Fitting a minibinder to a DUF1905 protein

A tryptophan on a β-strand of the target, a DUF1905 domain-containing protein from Pseudomonadota, meets a loop and two helices of a 67-residue minibinder. Other tryptophans and phenylalanines lie nearby.

Target sequence: MRASIASSGTQSVYRFRAKLWRWSAGKTAWYFITLPAKVSREVRLVDAGPRRTGFGSLRVEVTLGSSTWQTSIFPSAPLKAYLLPVKAQVRKKEGLLEGRQMNVQLVVRRGG

Starting binder: QRDMMGFSPEQRAVIAEVLEWAVANGAGKIDEARRLLERRLRRMPSASPSAKRAMRAFVDAPLENLQ

All structures and binding effects here are computed predictions, not experimental measurements. Each mutant carries substitutions in the parent, the best binder so far.

Problem 1. What is the predicted binding consequence of R12H, R34E and E38R?

Solution. Reduced binding. In the parent, Arg12 rests on target Trp23 and Arg34 on target Phe55, while Glu38 has no steady partner. The mutant cannot be placed reliably, perhaps because both arginine contacts with rings are removed.

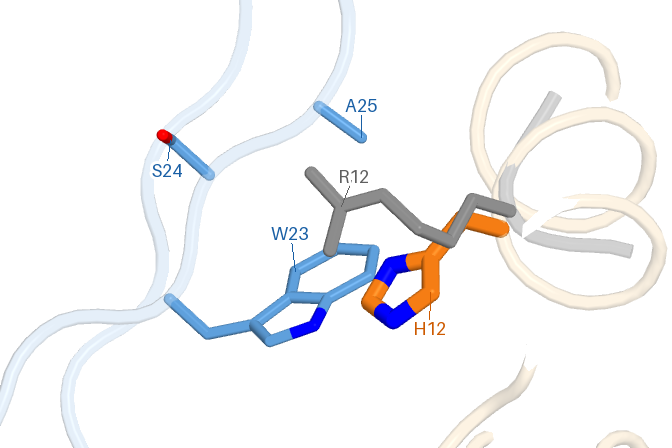
R12H overlaid on the parent's pose near target Trp23, Ser24 and Ala25, with the old side chain gray, the new orange and target residues blue. The close-ups each come from a single predicted structure, whose polar contacts are dashed; the description keeps to bonds found in a majority of the models.

Problem 2. Is the I15D, A57I, N65G mutant a poorer binder than the parent?

Solution. Yes, it is predicted to be poorer. The parent's Ile15 touches target Trp23, its Asn65 hydrogen-bonds to target Thr71, and its Ala57 only grazes the surface. No dependable pose emerges to show which change matters.

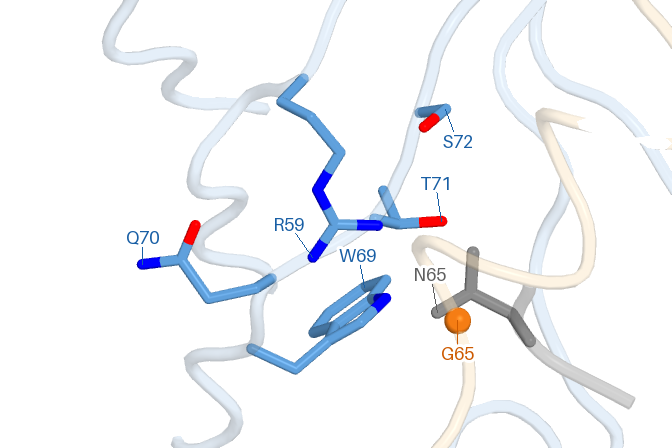
N65G overlaid on the parent's pose near target Gln70, Thr71 and Ser72.

Problem 3. Would M4E, M5F and R12A improve the parent?

Solution. No, a predicted setback. Both binder loop methionines lie against target Trp21, and Met5 also reaches target Leu83. Their packing may suffer, but the mutant's placement is uncertain and Arg12 changes too.

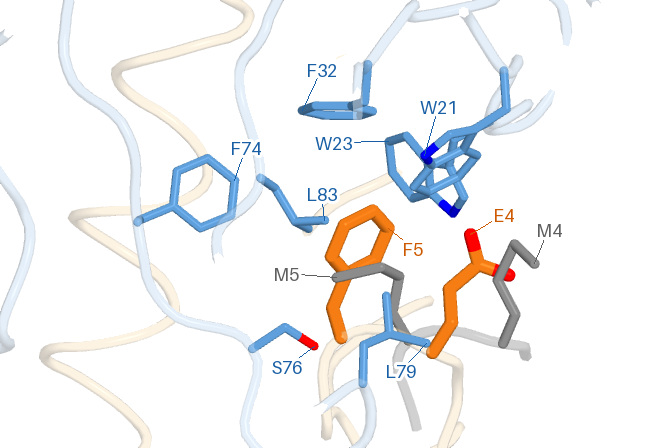
M5F and M4E near target Trp21, Trp23 and Leu83.

Problem 4. Will V23I and E64R let the binder engage more strongly?

Solution. No, less strongly in the model, with no settled pose. Binder Val23 originally touches target Trp30, and binder Glu64 forms a salt bridge with target Arg59. Reversing that charge could bring repulsion.

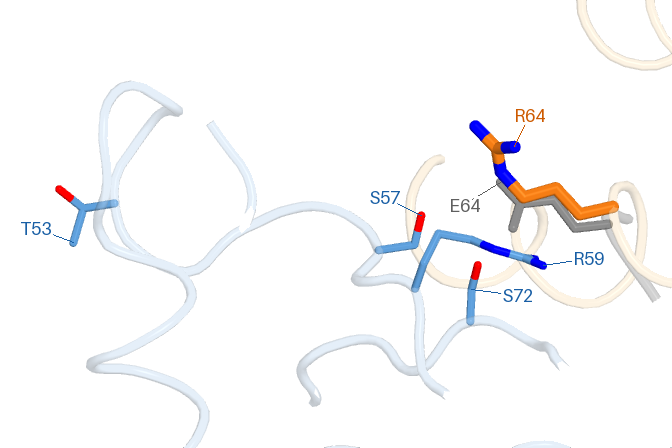
E64R near target Arg59 and Ser72.

Problem 5. Do R12I and E20L reduce affinity?

Solution. Yes, predicted affinity decreases. The parent's Glu20 hydrogen-bonds to target Thr28 and the target Lys27 backbone, which a leucine side chain cannot do. Binder Arg12 is also lost, and the new contacts are unresolved.

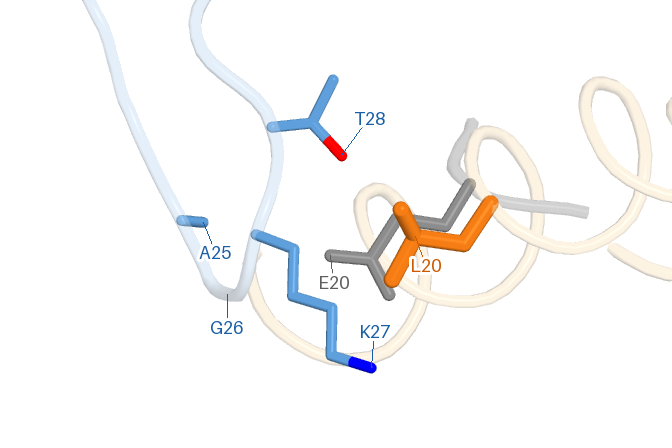
E20L overlaid on the parent's pose near target Lys27 and Thr28.

Problem 6. What does M5P do to binding?

Solution. Predicted binding is reduced, and the pose is unreliable. Proline stiffens a loop and probably lacks methionine's reach toward target Trp21 and Leu83.

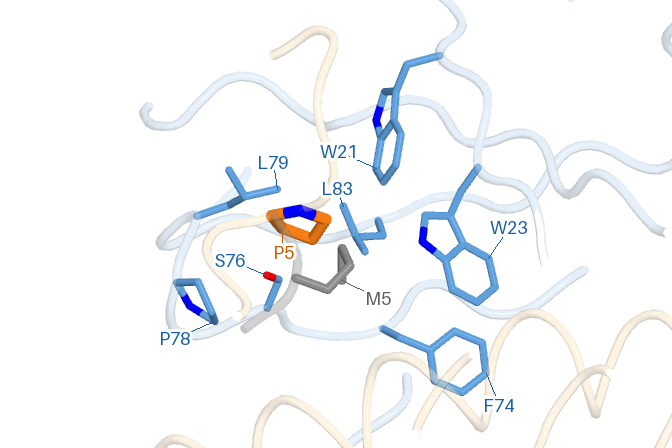
M5P near target Trp21 and Leu83.

Problem 7. Do E38Y and R56K make a poorer binder?

Solution. Yes, a poorer one by prediction. Of the two original residues, only Arg56 has a steady partner, target Phe55. Lysine may stack less well there, though no trustworthy pose confirms this.

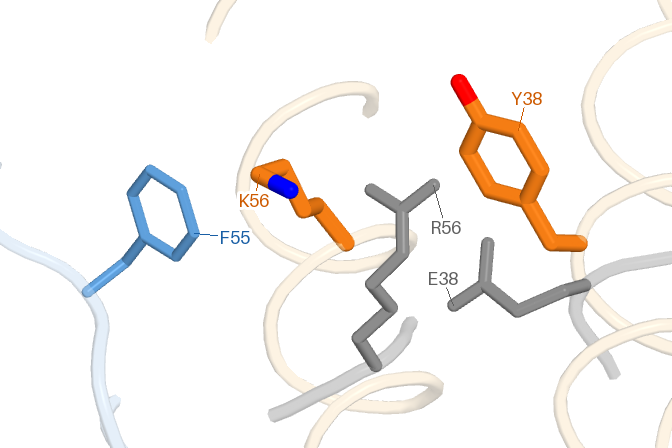
R56K and E38Y with target Phe55.

Problem 8. Would E20M be an improvement?

Solution. No, a computed setback, with uncertain placement. Methionine lacks the carboxylate that bonds to the target loop at Lys27 and Thr28, suggesting that this loop needs a polar partner.

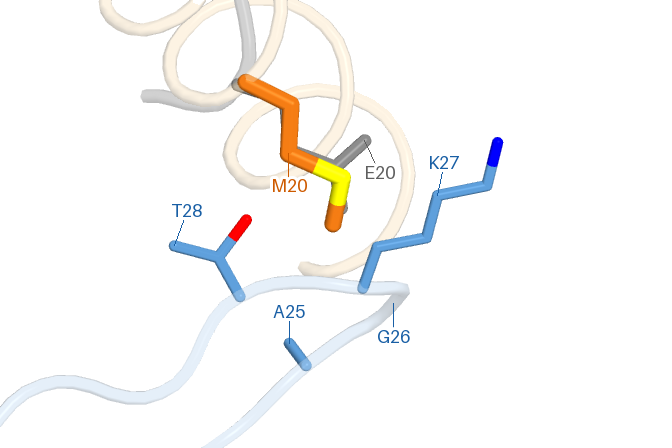
E20M overlaid on the parent's pose near target Lys27 and Thr28.

Problem 9. Will R12L strengthen engagement?

Solution. No, modelled engagement weakens, and no clear pose emerges. Arginine can lay a flat, charged group against target Trp23, and hydrophobicity alone seems a poor substitute.

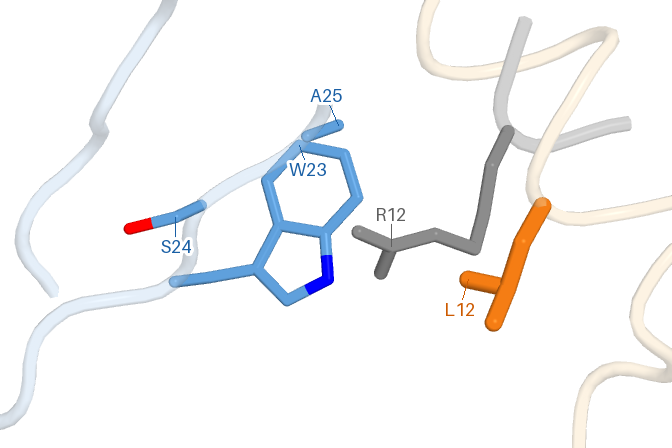
R12L near target Trp23, Ser24 and Ala25.

Problem 10. Do E20D and A57S reduce affinity?

Solution. No, predicted affinity increases greatly. The shorter Asp20 keeps the bond to the target Lys27 backbone and adds contact with target Gly26, though the Thr28 bond is absent here. Binder Ser57 hydrogen-bonds to the backbone of target Pro75, which alanine only brushed, and binder Ala54 meets target Pro78. Either substitution could drive the gain. This mutant replaces the starting design as the parent.

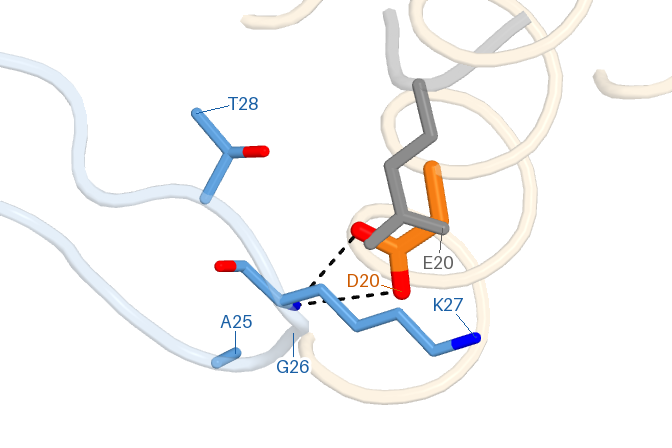
E20D near target Gly26, Lys27 and Thr28.

Problem 11. How does A61I affect binding?

Solution. Predicted binding is essentially unaltered. Isoleucine keeps alanine's contacts with target Phe32, Phe74 and Pro85 and adds Leu83. Losses elsewhere, including binder Ser57's hydrogen bond, may offset this. The parent stays.

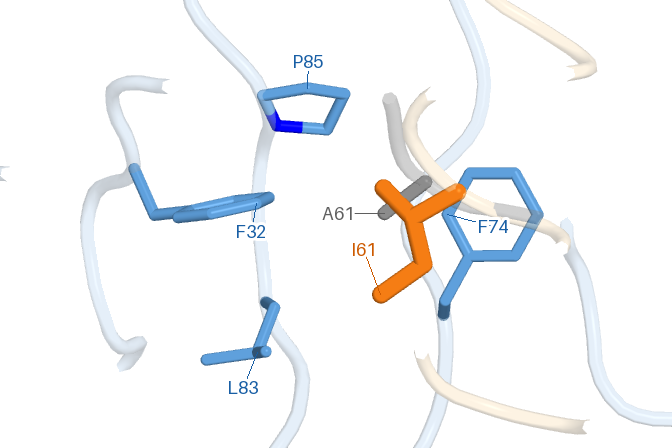
A61I near target Phe32, Phe74, Leu83 and Pro85.

Problem 12. Is the A54M, S57F mutant a poorer binder?

Solution. Yes, it is expected to be poorer. Phe57 trades the hydrogen bond for packing against target Phe55, Gly56 and Phe74, while Met54 scarcely reaches target Pro78. Binder Met5, Phe58 and Ala61 lose contacts too, so the added bulk may disturb the fit.

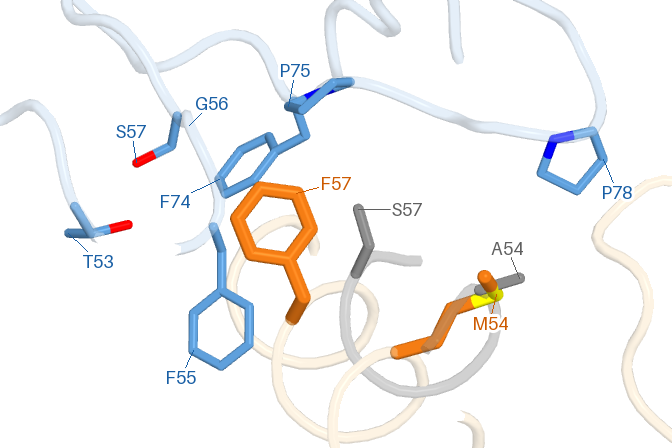
S57F and A54M near target Phe55, Phe74 and Pro78.

Problem 13. Would swapping the parent for the S57L mutant help?

Solution. Yes, a predicted improvement. Leucine gives up serine's hydrogen bond but nestles against target Gly56, Phe74 and Pro75. Other contacts shift, with binder Phe58 moving from target Leu83 to Phe74. Nonpolar packing apparently outweighs the lost bond, and S57L is carried forward.

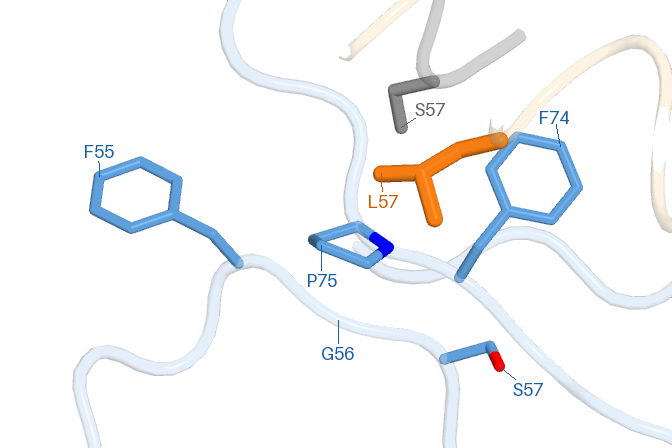
S57L near target Gly56, Phe74 and Pro75.

Problem 14. Will A54R, A61I and P62M let the binder engage more strongly?

Solution. Yes, more strongly in the model. Arg54 replaces an idle alanine, touching target Phe74 and hydrogen-bonding to the Pro75 backbone. Ile61 keeps target Phe74 and exchanges Pro85 for Ser72. Met62 extends beyond proline's partner, target Trp30, to Phe32 and Pro85.

Binder Met4 and Met5 gain contacts, while Asp3, Ile15 and Glu64 lose some. Fuller coverage of the aromatic strands may explain the gain, although A61I alone was neutral in an earlier parent. All three substitutions are kept.

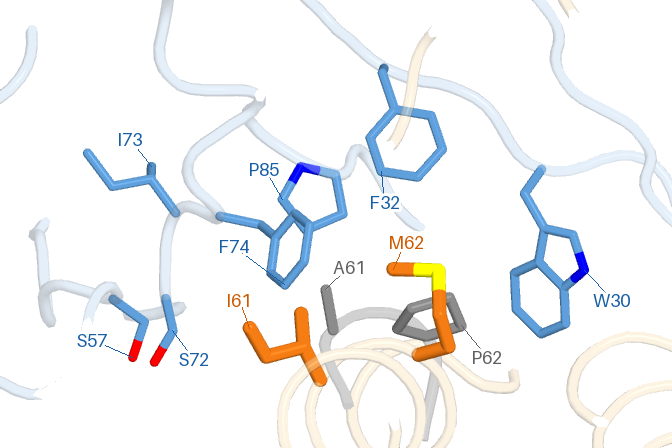
A61I and P62M near target Trp30, Phe32, Phe74 and Pro85.

Problem 15. Does L19I reduce affinity?

Solution. Yes, computed affinity decreases. Both isomers touch target Trp30, but binder Val23 loses target Thr28 and Trp30, and binder Asp20 loses a bond that this parent makes to the Thr28 backbone. Branching nearer the main chain may shift the binder's first helix.

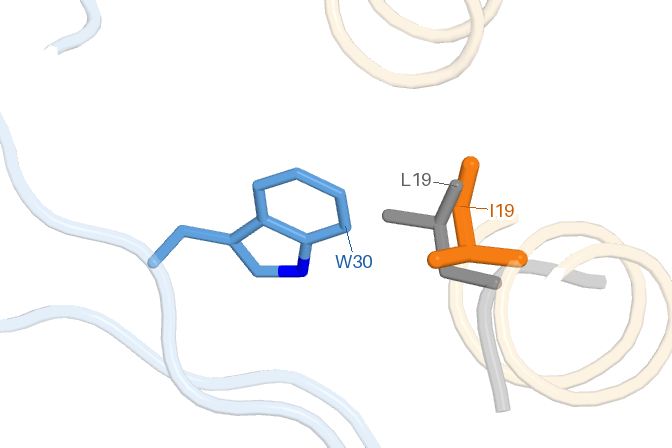
L19I beside target Trp30.

Problem 16. What is the binding consequence of Q67H?

Solution. Little change is predicted, so the parent stays. Histidine keeps glutamine's backbone-to-backbone hydrogen bond with target Gln89 and also bonds to Ala88. Such bonds probably depend little on the side chain.

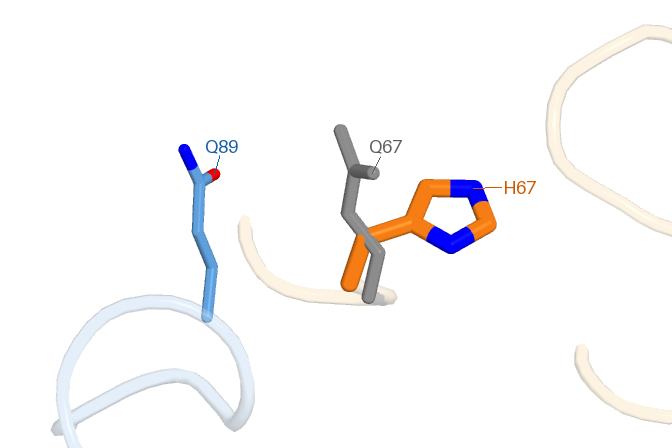
Q67H beside target Gln89.

Problem 17. Do I61K and N65S make a poorer binder?

Solution. Yes, a far poorer one by prediction. Lys61 still touches target Ser72 and Phe74 and adds a hydrogen bond to the target's Ser57, but brings charge to a largely nonpolar patch. Ser65 loses asparagine's packing against target Pro85 and Lys87, and binder Phe7 and Arg54 leave target Phe74. Either substitution may be responsible.

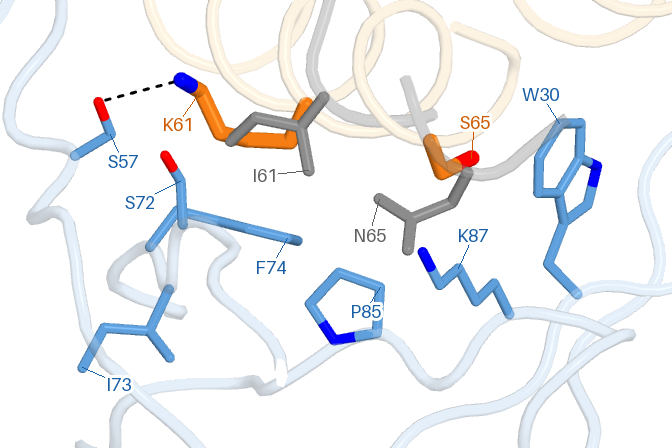
I61K and N65S near target Ser57, Phe74, Pro85 and Lys87.

Problem 18. Would Q67T improve the parent?

Solution. No, the predicted change is lateral, and the parent stays. Threonine loses the backbone bond to target Gln89, while binder Asp3 regains a hydrogen bond to target Trp23. The terminal residue seems to matter little.

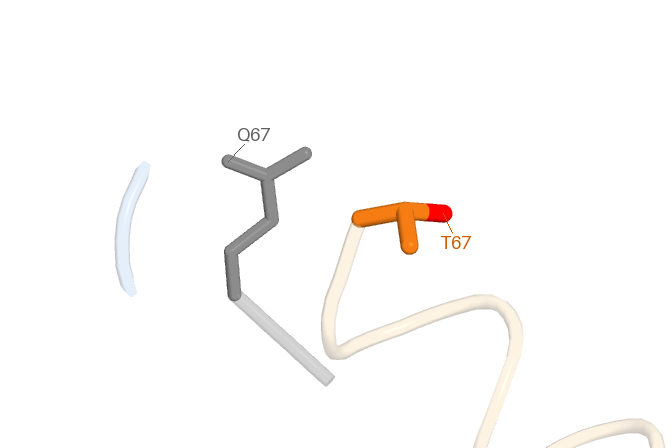
Q67T, with the parent overlaid on the mutant's pose and no target residue close enough to draw.

The best design is mutant 14, predicted to bind far better than the start. It carries E20D, A54R, A57L, A61I and P62M.

Final binder: QRDMMGFSPEQRAVIAEVLDWAVANGAGKIDEARRLLERRLRRMPSASPSAKRRMRLFVDIMLENLQ

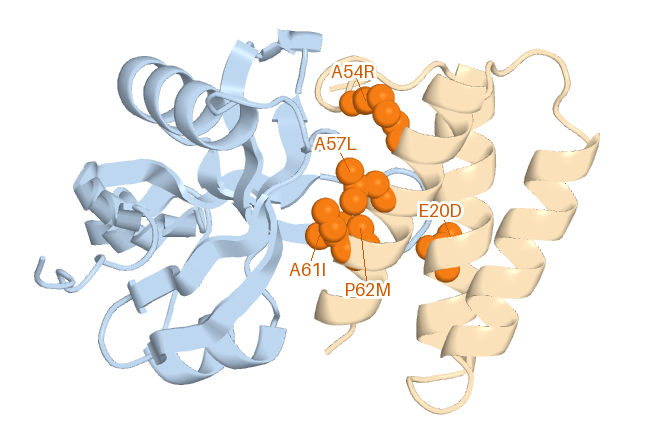
The final complex, with the target pale blue, the binder pale orange and side chains that differ from the start as orange spheres.

The predictions favor a binder that covers target Trp21, Trp23, Trp30, Phe32 and Phe74 with nonpolar side chains: Met4 and Met5 in its loop, Leu19 and Val23 in its first helix, and Leu57, Phe58, Ile61 and Met62 in its third. Around that core, they favor arginine at binder position 12 against target Trp23, and a carboxylate at 20 facing the target's Gly26 to Thr28 loop. Binder Arg54 adds a bond to the target backbone, Glu64 a salt bridge and Asn65 packing, though none of these three is tested alone. Position 67 appears tolerant.

The predictions disfavor proline at binder position 5, leucine at 12, isoleucine at 19 and nonpolar residues at 20. On the weaker evidence of combined substitutions, they also discourage arginine at 64, Met54 with Phe57, and especially Lys61 with Ser65.